Substitutions in a minibinder against a Sphingomonadaceae type VI secretion protein

The starting design is a 75-residue, four-helix minibinder that sits on its target, a type VI secretion protein from Sphingomonadaceae, mainly through helices 1 and 4. Every structure here, and every reported gain, loss or neutral effect, is a computational estimate.

Target sequence: MIYAVAAIATLAQQCAPEIATEAVVPLVMTESSGDSLKINVNKGPRVRAGSVAEGAAIVRRYVAAGYTVDVGLAQVNSANFARLGVSVEEVFDPCTNLRLASAVLQEGYGLATRHYTGLDAISATYSLYNTGTLTRGFRNGYVGRVWSAAAALGSVQAPPALPVPSTPASDTPASNNGPANDRDSWVVGQIASNDIEVFK

Starting binder: SEAEARDAFAAQLVAAALARVAEEVGDPEAERIAVRLRRSKRLSVLSDESRRLLRRYFSSPDDLFGFVMQNRKLQ

Predicted complex (target, then binder):
């Protein structure tokens, strides 16, 4: 089923109350565009399901064949199902899917704050969600797509804003300075990170 | 641009924090600022008074973002 943005926002408020809806809805739009039956077989063929039962059979087949599979509104990865205590069918449920995505985001944010501060930690959280790494989600454009989805969703909550300068607030290890000059300043870390203006 | 999209996202998270403050403690000025941020999507619309209100509730950007990302309690 395809869920409209307003319905996704309502589900996020009900099913993922531990995290701001504004952090979840852009992720969902980036991952599935609201398609609760979306399945992505990583490094595998394109697949489609017309029902939860059909989708679950597809997921089980490809997991048994050694693939990982992203499922549902937030494209929750099959590697998380056992540790999060869910059946494959449950992951297709919109409310359950968002609850699981919230748990993964919260875990990612906890890890990201060990390396970054401020908005950089938020952005690294989305990189972790997509790639399992603090930085590849920037290089593959995922984090930028989440930001663009958030900007486009102004009709759900609010209209637009402007850019900010940066200031680190963390102790030391400062940036995990990537060794390469060809990385954007974002991945150089906390020295280049933007503080939001409100705390200056 | 990407910088504008990032700023809009940050403004929405700050607005979410303020809306929750307004609900939990009944601060109507926090709600008004949240509405303004949602409409403008720009942190630059925050007046000095609005910034002081945010600093009353949050000691740092990390305090604010932890509040919205991990359901932390107000200090």
């Amino acid at each position: 089923m395809i869920y409209a943005v307003a319905a996704i926002a309502t589900l996020a408020q009900q099913c993922a109350p531990e995290i701001a809806t504004e952090a979840v809805v852009p992720l969902v739009m980036t991952e599935s565009s609201g398609d609760s039956l979306k399945i992505n077989v990583n490094k595998g063929p394109r697949v489609r399901a017309g029902s939860v039962a059909e989708g679950a059979a597809i997921v089980r087949r490809y997991v048994a064949a050694g693939y990982t599979v992203d499922v549902g509104l937030a494209q929750v990865n099959s590697a998380n199902f056992a540790r999060l205590g869910v059946s494959v069918e449950e992951v297709f449920d919109p409310c359950t899917n968002l609850r699981l995505a919230s748990a993964v985001l919260q875990e990612g944010y906890g890890l990201a704050t060990r390396h970054y501060t401020g908005l950089d930690a938020i952005s690294a959280t989305y990189s972790l969600y997509n790639t399992g790494t603090l930085t590849r989600g920037f290089r593959n454009g995922y984090v930028g797509r989440v930001w663009s989805a958030a900007a486009a969703l102004g009709s759900v909550q609010a209209p637009p804003a402007l850019p900010v300068p940066s200031t680190p607030a963390s102790d030391t290890p400062a940036s995990n300075n990537g060794p390469a000059n060809d990385r954007d300043s974002w991945v150089v870390g906390q020295i280049a990170s933007n503080d939001i203006e409100v705390f200056k | 641009s990407e910088a504008e999209a990032r700023d809009a996202f940050a403004a929405q998270l700050v607005a979410a924090a303020l809306a929750r403050v307004a609900e939990e403690v009944g601060d109507p000025e926090a709600e008004r600022i949240a509405v303004r941020l949602r409409r403008s999507k720009r942190l630059s619309v925050l007046s000095d008074e609005s910034r002081r209100l945010l600093r009353r509730y949050f000691s740092s950007p990390d305090d604010l973002f932890g509040f919205v990302m991990q359901n932390r309690k107000l200090q």

On binder helix 1, F9 lies among target L119, I122, Y126, W147 and A150, while Q12, L13 and A16 face target E22. On helix 4, F65 and M69 share target I122. Binder helix 3 and the residues just after it hold the target's tail around V198 and F199. Each mutant is compared with the reference, the best design so far, which is initially this one. Substitutions always refer to the binder.

Q12E with R39I is flagged for a large predicted affinity loss. Q12 rests against target E22 and hydrogen-bonds to the backbone of target A150. E12 loses that bond and brings a negative charge close to E22, a plausible source of repulsion. Position 39, previously without a steady contact, now touches target L162. The pose moves and binder R38 forms a salt bridge with E22, but the pair is dropped.

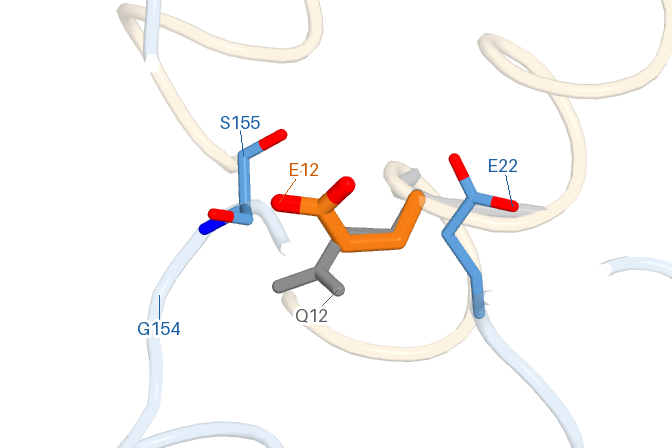
Q12E near target E22, G154 and S155, with the old binder overlaid on the new pose, the old side chain gray, the new one orange and target residues blue. Only one of the repeated predictions is pictured each time, with dashes for its possible hydrogen bonds; the text counts only contacts that most of the models share.

For the L46M, D62K mutant, predicted affinity declines. M46 gives up the leucine's contact with target V198. D62, on helix 4, lies against target T117 and hydrogen-bonds to the backbone of G118, whereas K62 only grazes target Y109 and G118. An exposed backbone NH generally suits a carboxylate better than an amine, though either substitution could be responsible. Neither is kept.

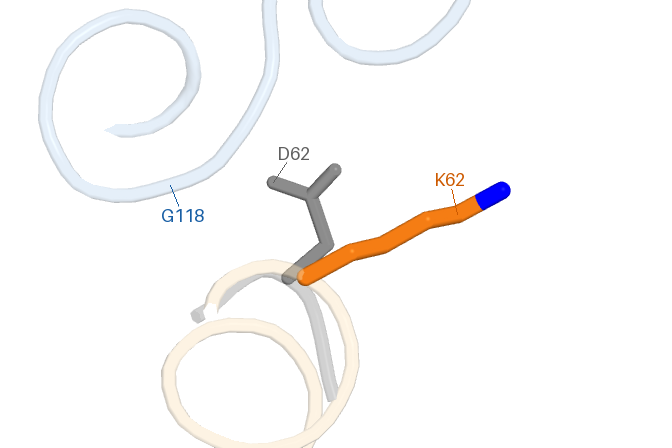
D62K beside target G118, with the old binder overlaid on the new pose.

In the F9Y, R39N mutant, modelled recognition of the target is poorer than in the reference. Y9 keeps the phenylalanine's neighbors and adds a hydrogen bond to target Y126, while position 39 has no steady contact in either form. As the pose shifts, binder L46 and P61 lose target V198 and I196. The new bond may not repay the cost of placing a hydroxyl in a largely nonpolar pocket. The reference stands.

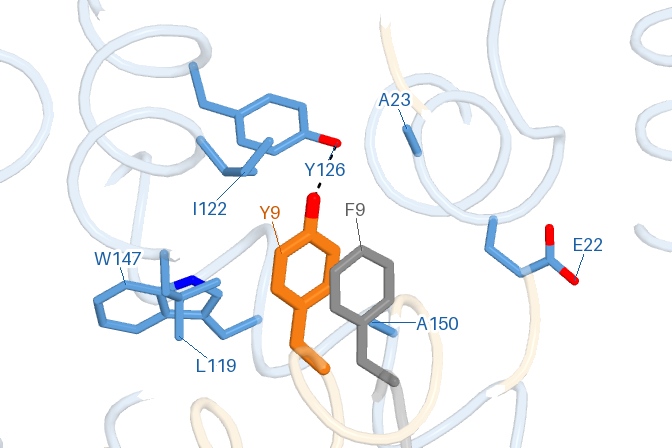
F9Y among target L119, I122, Y126, W147 and A150.

A10K with F65L draws a flag for a large computed loss of affinity. In the reference, A10 sits against target L119, and F65 covers target G118, L119, I122 and I196. The mutant has no reliable pose, so its contacts are unknown. A long charged side chain beside L119 and a smaller one in place of the ring could each disrupt this hydrophobic patch. Both are discarded.

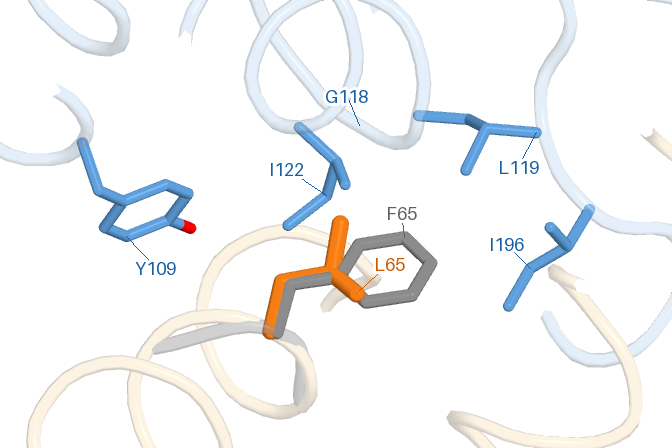
F65L overlaid on the earlier design's pose, near target Y109, G118, L119, I122 and I196.

For R38Q with V68W, predicted affinity falls sharply. R38, on helix 2, hydrogen-bonds to target Q157, but Q38 only brushes target S155. W68 keeps the valine's backbone bond to target A20 and adds packing against A20, E22, A23 and I122. Meanwhile binder Q12 and L13 lose target E22, and Q12 loses its bond to target A150. The indole appears to gain its contacts at the expense of helix 1, and the pair is set aside.

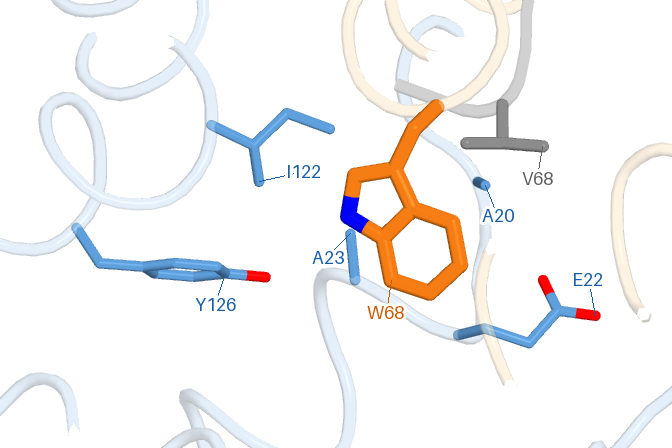
V68W near target A20, E22, A23, I122 and Y126, with the old binder overlaid on the new pose.

In the F9R, D62E mutant, predicted recognition is far poorer than in the reference. No dependable pose emerges. R9 would bring a charge into the nonpolar pocket beside target I122 and W147, and E62 lengthens the side chain that hydrogen-bonds to target G118. Charge burial seems the likelier problem, although the two effects are not separated. Neither is carried forward.

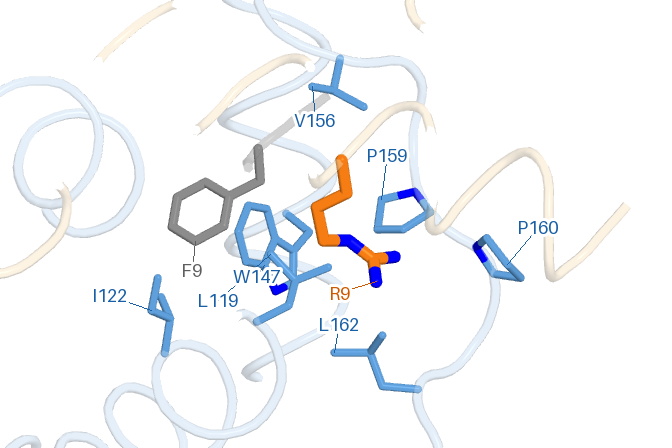
F9R with target L119, I122, W147 and nearby residues.

F9M with K41L is flagged as roughly neutral for predicted affinity. M9 retains target Y126, W147 and A150 but no longer reaches L119 or I122. In the loop after helix 2, L41 stays against target G154 without the lysine's hydrogen bond to the backbone of A151. The shifted pose adds a salt bridge from binder R6 to target D120 and contact between binder F65 and target Y109, which may offset those losses. The reference is unchanged.

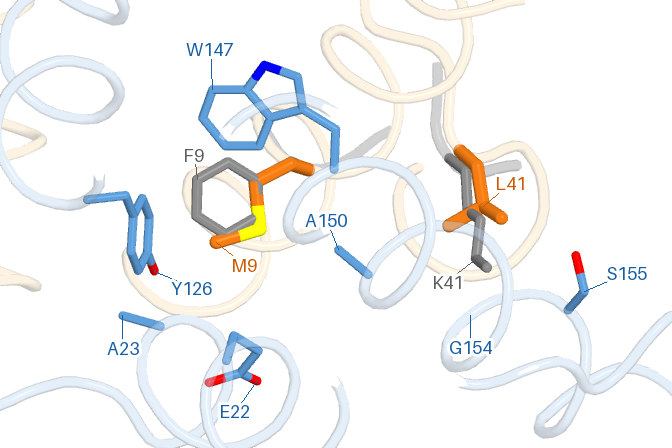
F9M and K41L with target Y126, W147, A150, G154 and S155.

For Q70S with N71R, predicted affinity improves. At the end of helix 4, Q70 lies on target Y109 and hydrogen-bonds to the backbone of Q106, and N71 makes a backbone bond with target E18. After the pose adjusts, S70 barely reaches target E18 and Q106, and R71 only skims E18. These sparser contacts do not explain the gain, though an arginine near a glutamate could be electrostatically favorable. This mutant becomes the reference.

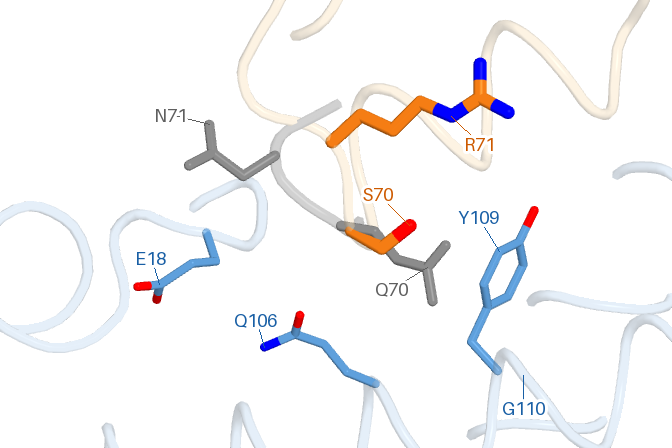
Q70S and N71R near target E18, Q106, Y109 and G110.

In the Q12S, M69F mutant, computed recognition is poorer than in the new reference. S12 still touches target E22 but loses the bond to target A150. M69 contacts target I19, Y109 and I122; F69 leaves I19, keeps the other two and reaches A23, L105, T125 and Y126. The pose shifts, bringing binder F9 onto target L119 and taking binder R51 off target V198. Broader packing at position 69 is evidently not enough in this combination, which is dropped.

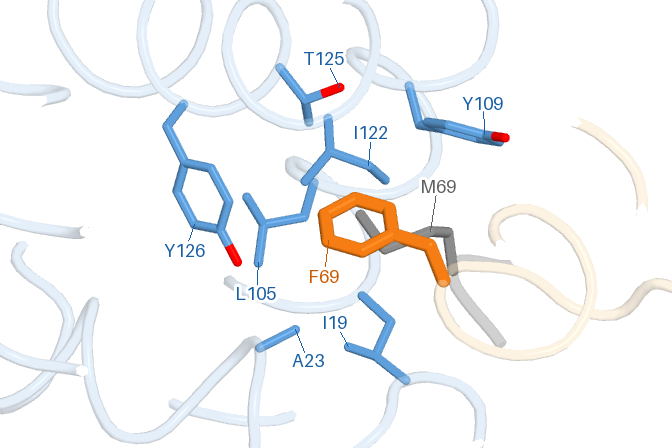
M69F among target I19, A23, L105, Y109, I122, T125 and Y126.

E2Y with S60I is flagged for a steep drop in predicted affinity. E2, at the start of helix 1, rests on target W147, and S60 only just touches target F199. The mutant cannot be placed with confidence, and these modest contacts do not account for that. Serine often caps a helix, so replacing it just before helix 4 might unsettle the binder itself. Neither substitution is kept.

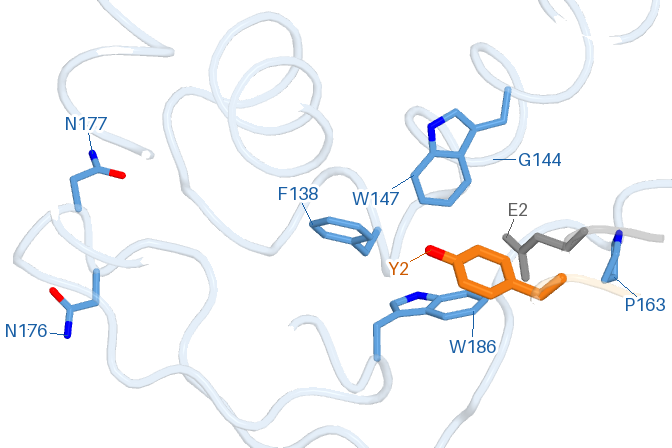
E2Y with target G144, W147, W186 and surrounding residues.

For A16F with R51M, modelled affinity holds about steady. F16 adds target A20 to the alanine's contact with E22. On helix 3, R51 has a salt bridge with target E197 and contacts V198, while M51 lies against target R183 and W186 instead. Binder R55 and P61 also meet W186, and binder F58 and P61 lose target F199. One set of contacts seems to be traded for another of similar value, and the reference stays.

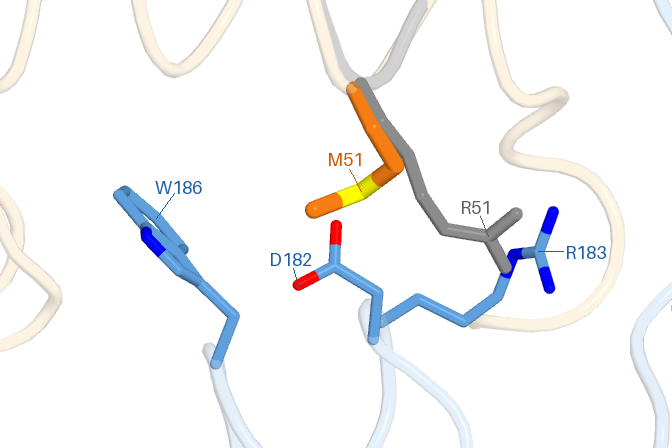
R51M near target D182, R183 and W186, with the old binder overlaid on the new pose.

In the R6Y, A16E mutant, predicted recognition is much poorer than in the reference. Y6 keeps the arginine's packing on target L119 and W147 and hydrogen-bonds to target D120. E16 bonds to the backbone of target T21 and E22, but brings its carboxylate close to that of E22. As with Q12E, repulsion is a reasonable inference, though removing the positive charge near D120 may also matter. The pair is discarded.

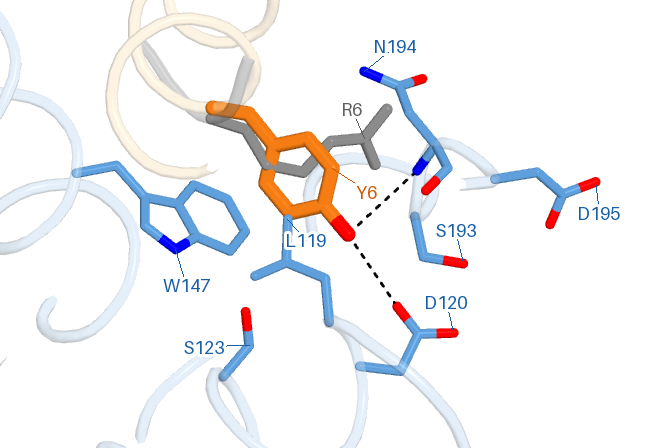
R6Y near target L119, D120, S123 and W147.

F9A with L13W is flagged for a large loss in predicted affinity. In the reference, F9 contacts target I122, Y126, W147 and A150, and L13, one turn along, contacts target E22, A23 and I122. No trustworthy pose is found for the mutant. Alanine would leave the pocket mostly empty, and a tryptophan next door may be unable to fill it or too bulky for its own site. The reference stands.

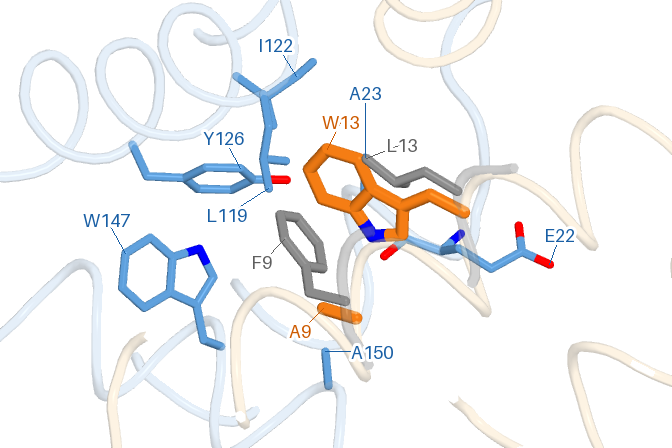
F9A and L13W overlaid on the earlier design's pose, with target E22, A23, I122, Y126, W147 and A150.

For P61D with M69F, computed affinity improves. P61, at the start of helix 4, lies on target I196 and F199; D61 keeps F199 and hydrogen-bonds to the backbone of V198, which proline cannot do through its side chain. F69 this time retains target I19, Y109 and I122, adds A23 and makes a backbone bond with A20. In the shifted pose, binder R6 pairs with target D120, while binder L13 loses target A23 and I122. Since M69F fared worse alongside Q12S, its value appears to depend on its partner and how the ring seats. Both substitutions enter the reference.

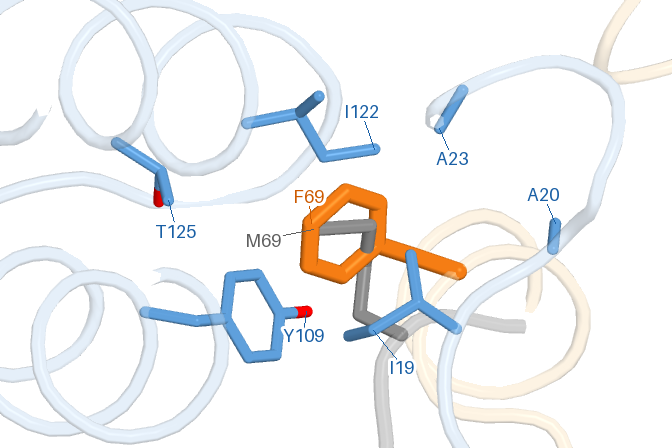
M69F among target I19, A20, A23, Y109, I122 and T125.

In the F9M, K41G mutant, predicted recognition is far poorer than in this reference. M9 again loses target L119 and I122, though it gains A23. K41 hydrogen-bonds to target A151 and S155 and lies along G154 and S155, whereas G41 has no steady contact. F9M with K41L was about neutral, which points toward the missing side chain or added loop flexibility at position 41, but that comparison used an earlier reference. Neither change is kept.

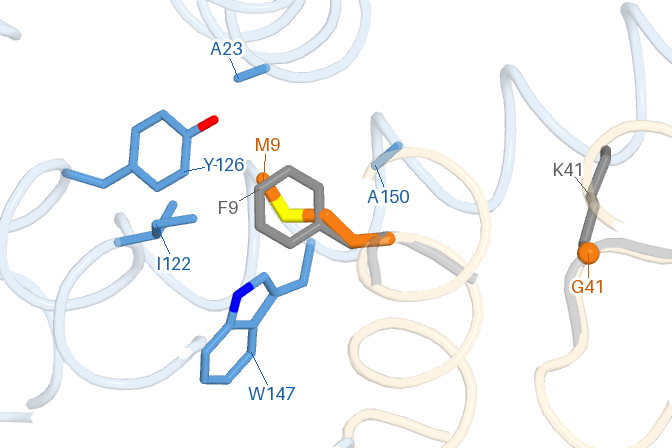
F9M and K41G, with target A23, I122, Y126, W147 and A150 drawn and the old binder overlaid on the new pose.

Q12S with L13F is flagged for a predicted affinity gain. S12 gives up the bond to target A150 and only grazes target E22. L13 contacts only E22 in the reference, and F13 also reaches target A23 and I122, restoring the packing lost when P61D and M69F came in. The larger ring is a plausible contributor, given that Q12S did not help alongside M69F, but it is never tested alone. This mutant becomes the reference.

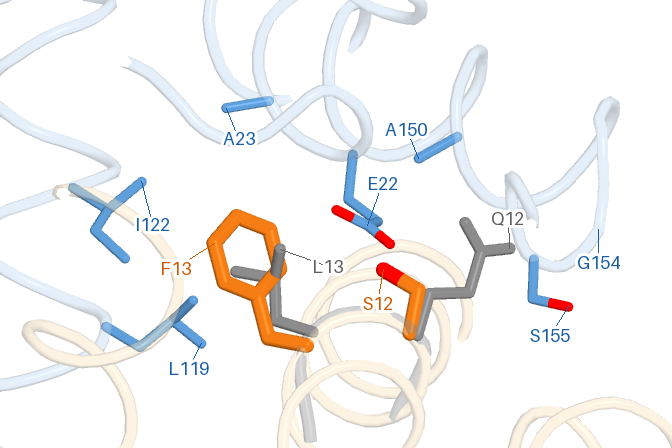
L13F and Q12S near target E22, A23, L119, I122 and A150.

That last mutant is the best design overall, with a confidently modelled interface and predicted binding far better than the start. It carries Q12S, L13F, P61D, M69F, Q70S and N71R.

Final binder: SEAEARDAFAASFVAAALARVAEEVGDPEAERIAVRLRRSKRLSVLSDESRRLLRRYFSSDDDLFGFVFSRRKLQ

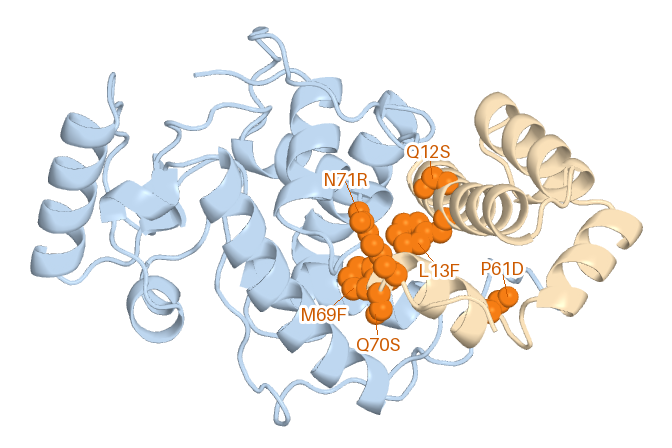
The whole final complex, with the target pale blue, the binder pale orange and side chains that differ from the start as orange spheres.

The predictions favor a hydrophobic center around target I122, supplied here by binder F9, F13, F65 and F69. Position 9 suits a large nonpolar side chain reaching target Y126 and W147: methionine is tolerated in one pairing, while mutants with tyrosine, arginine or alanine all fare worse. Phenylalanine at 13 and 69 covers target A23, with the benefit seemingly dependent on accompanying substitutions.

Around that center, the favored design has R6 paired with target D120, a long side chain at 41 along target G154, and aspartates at 61 and 62 bonding to target backbone at V198 and G118, although D61 sits close to the like-charged target E197. Binder L54, F58 and L64 gather on target F199. Small serines occupy 12 and 70, and R71 ends up hydrogen-bonding to target P17, I19 and T21.

The predictions argue against acids at binder 12 or 16 beside target E22, charge at 9 or 10, a smaller residue at 65, glycine at 41, and tryptophan at 13 or 68. Because every substitution came in a pair, these preferences remain inferences, and added contacts alone are a poor guide to predicted binding.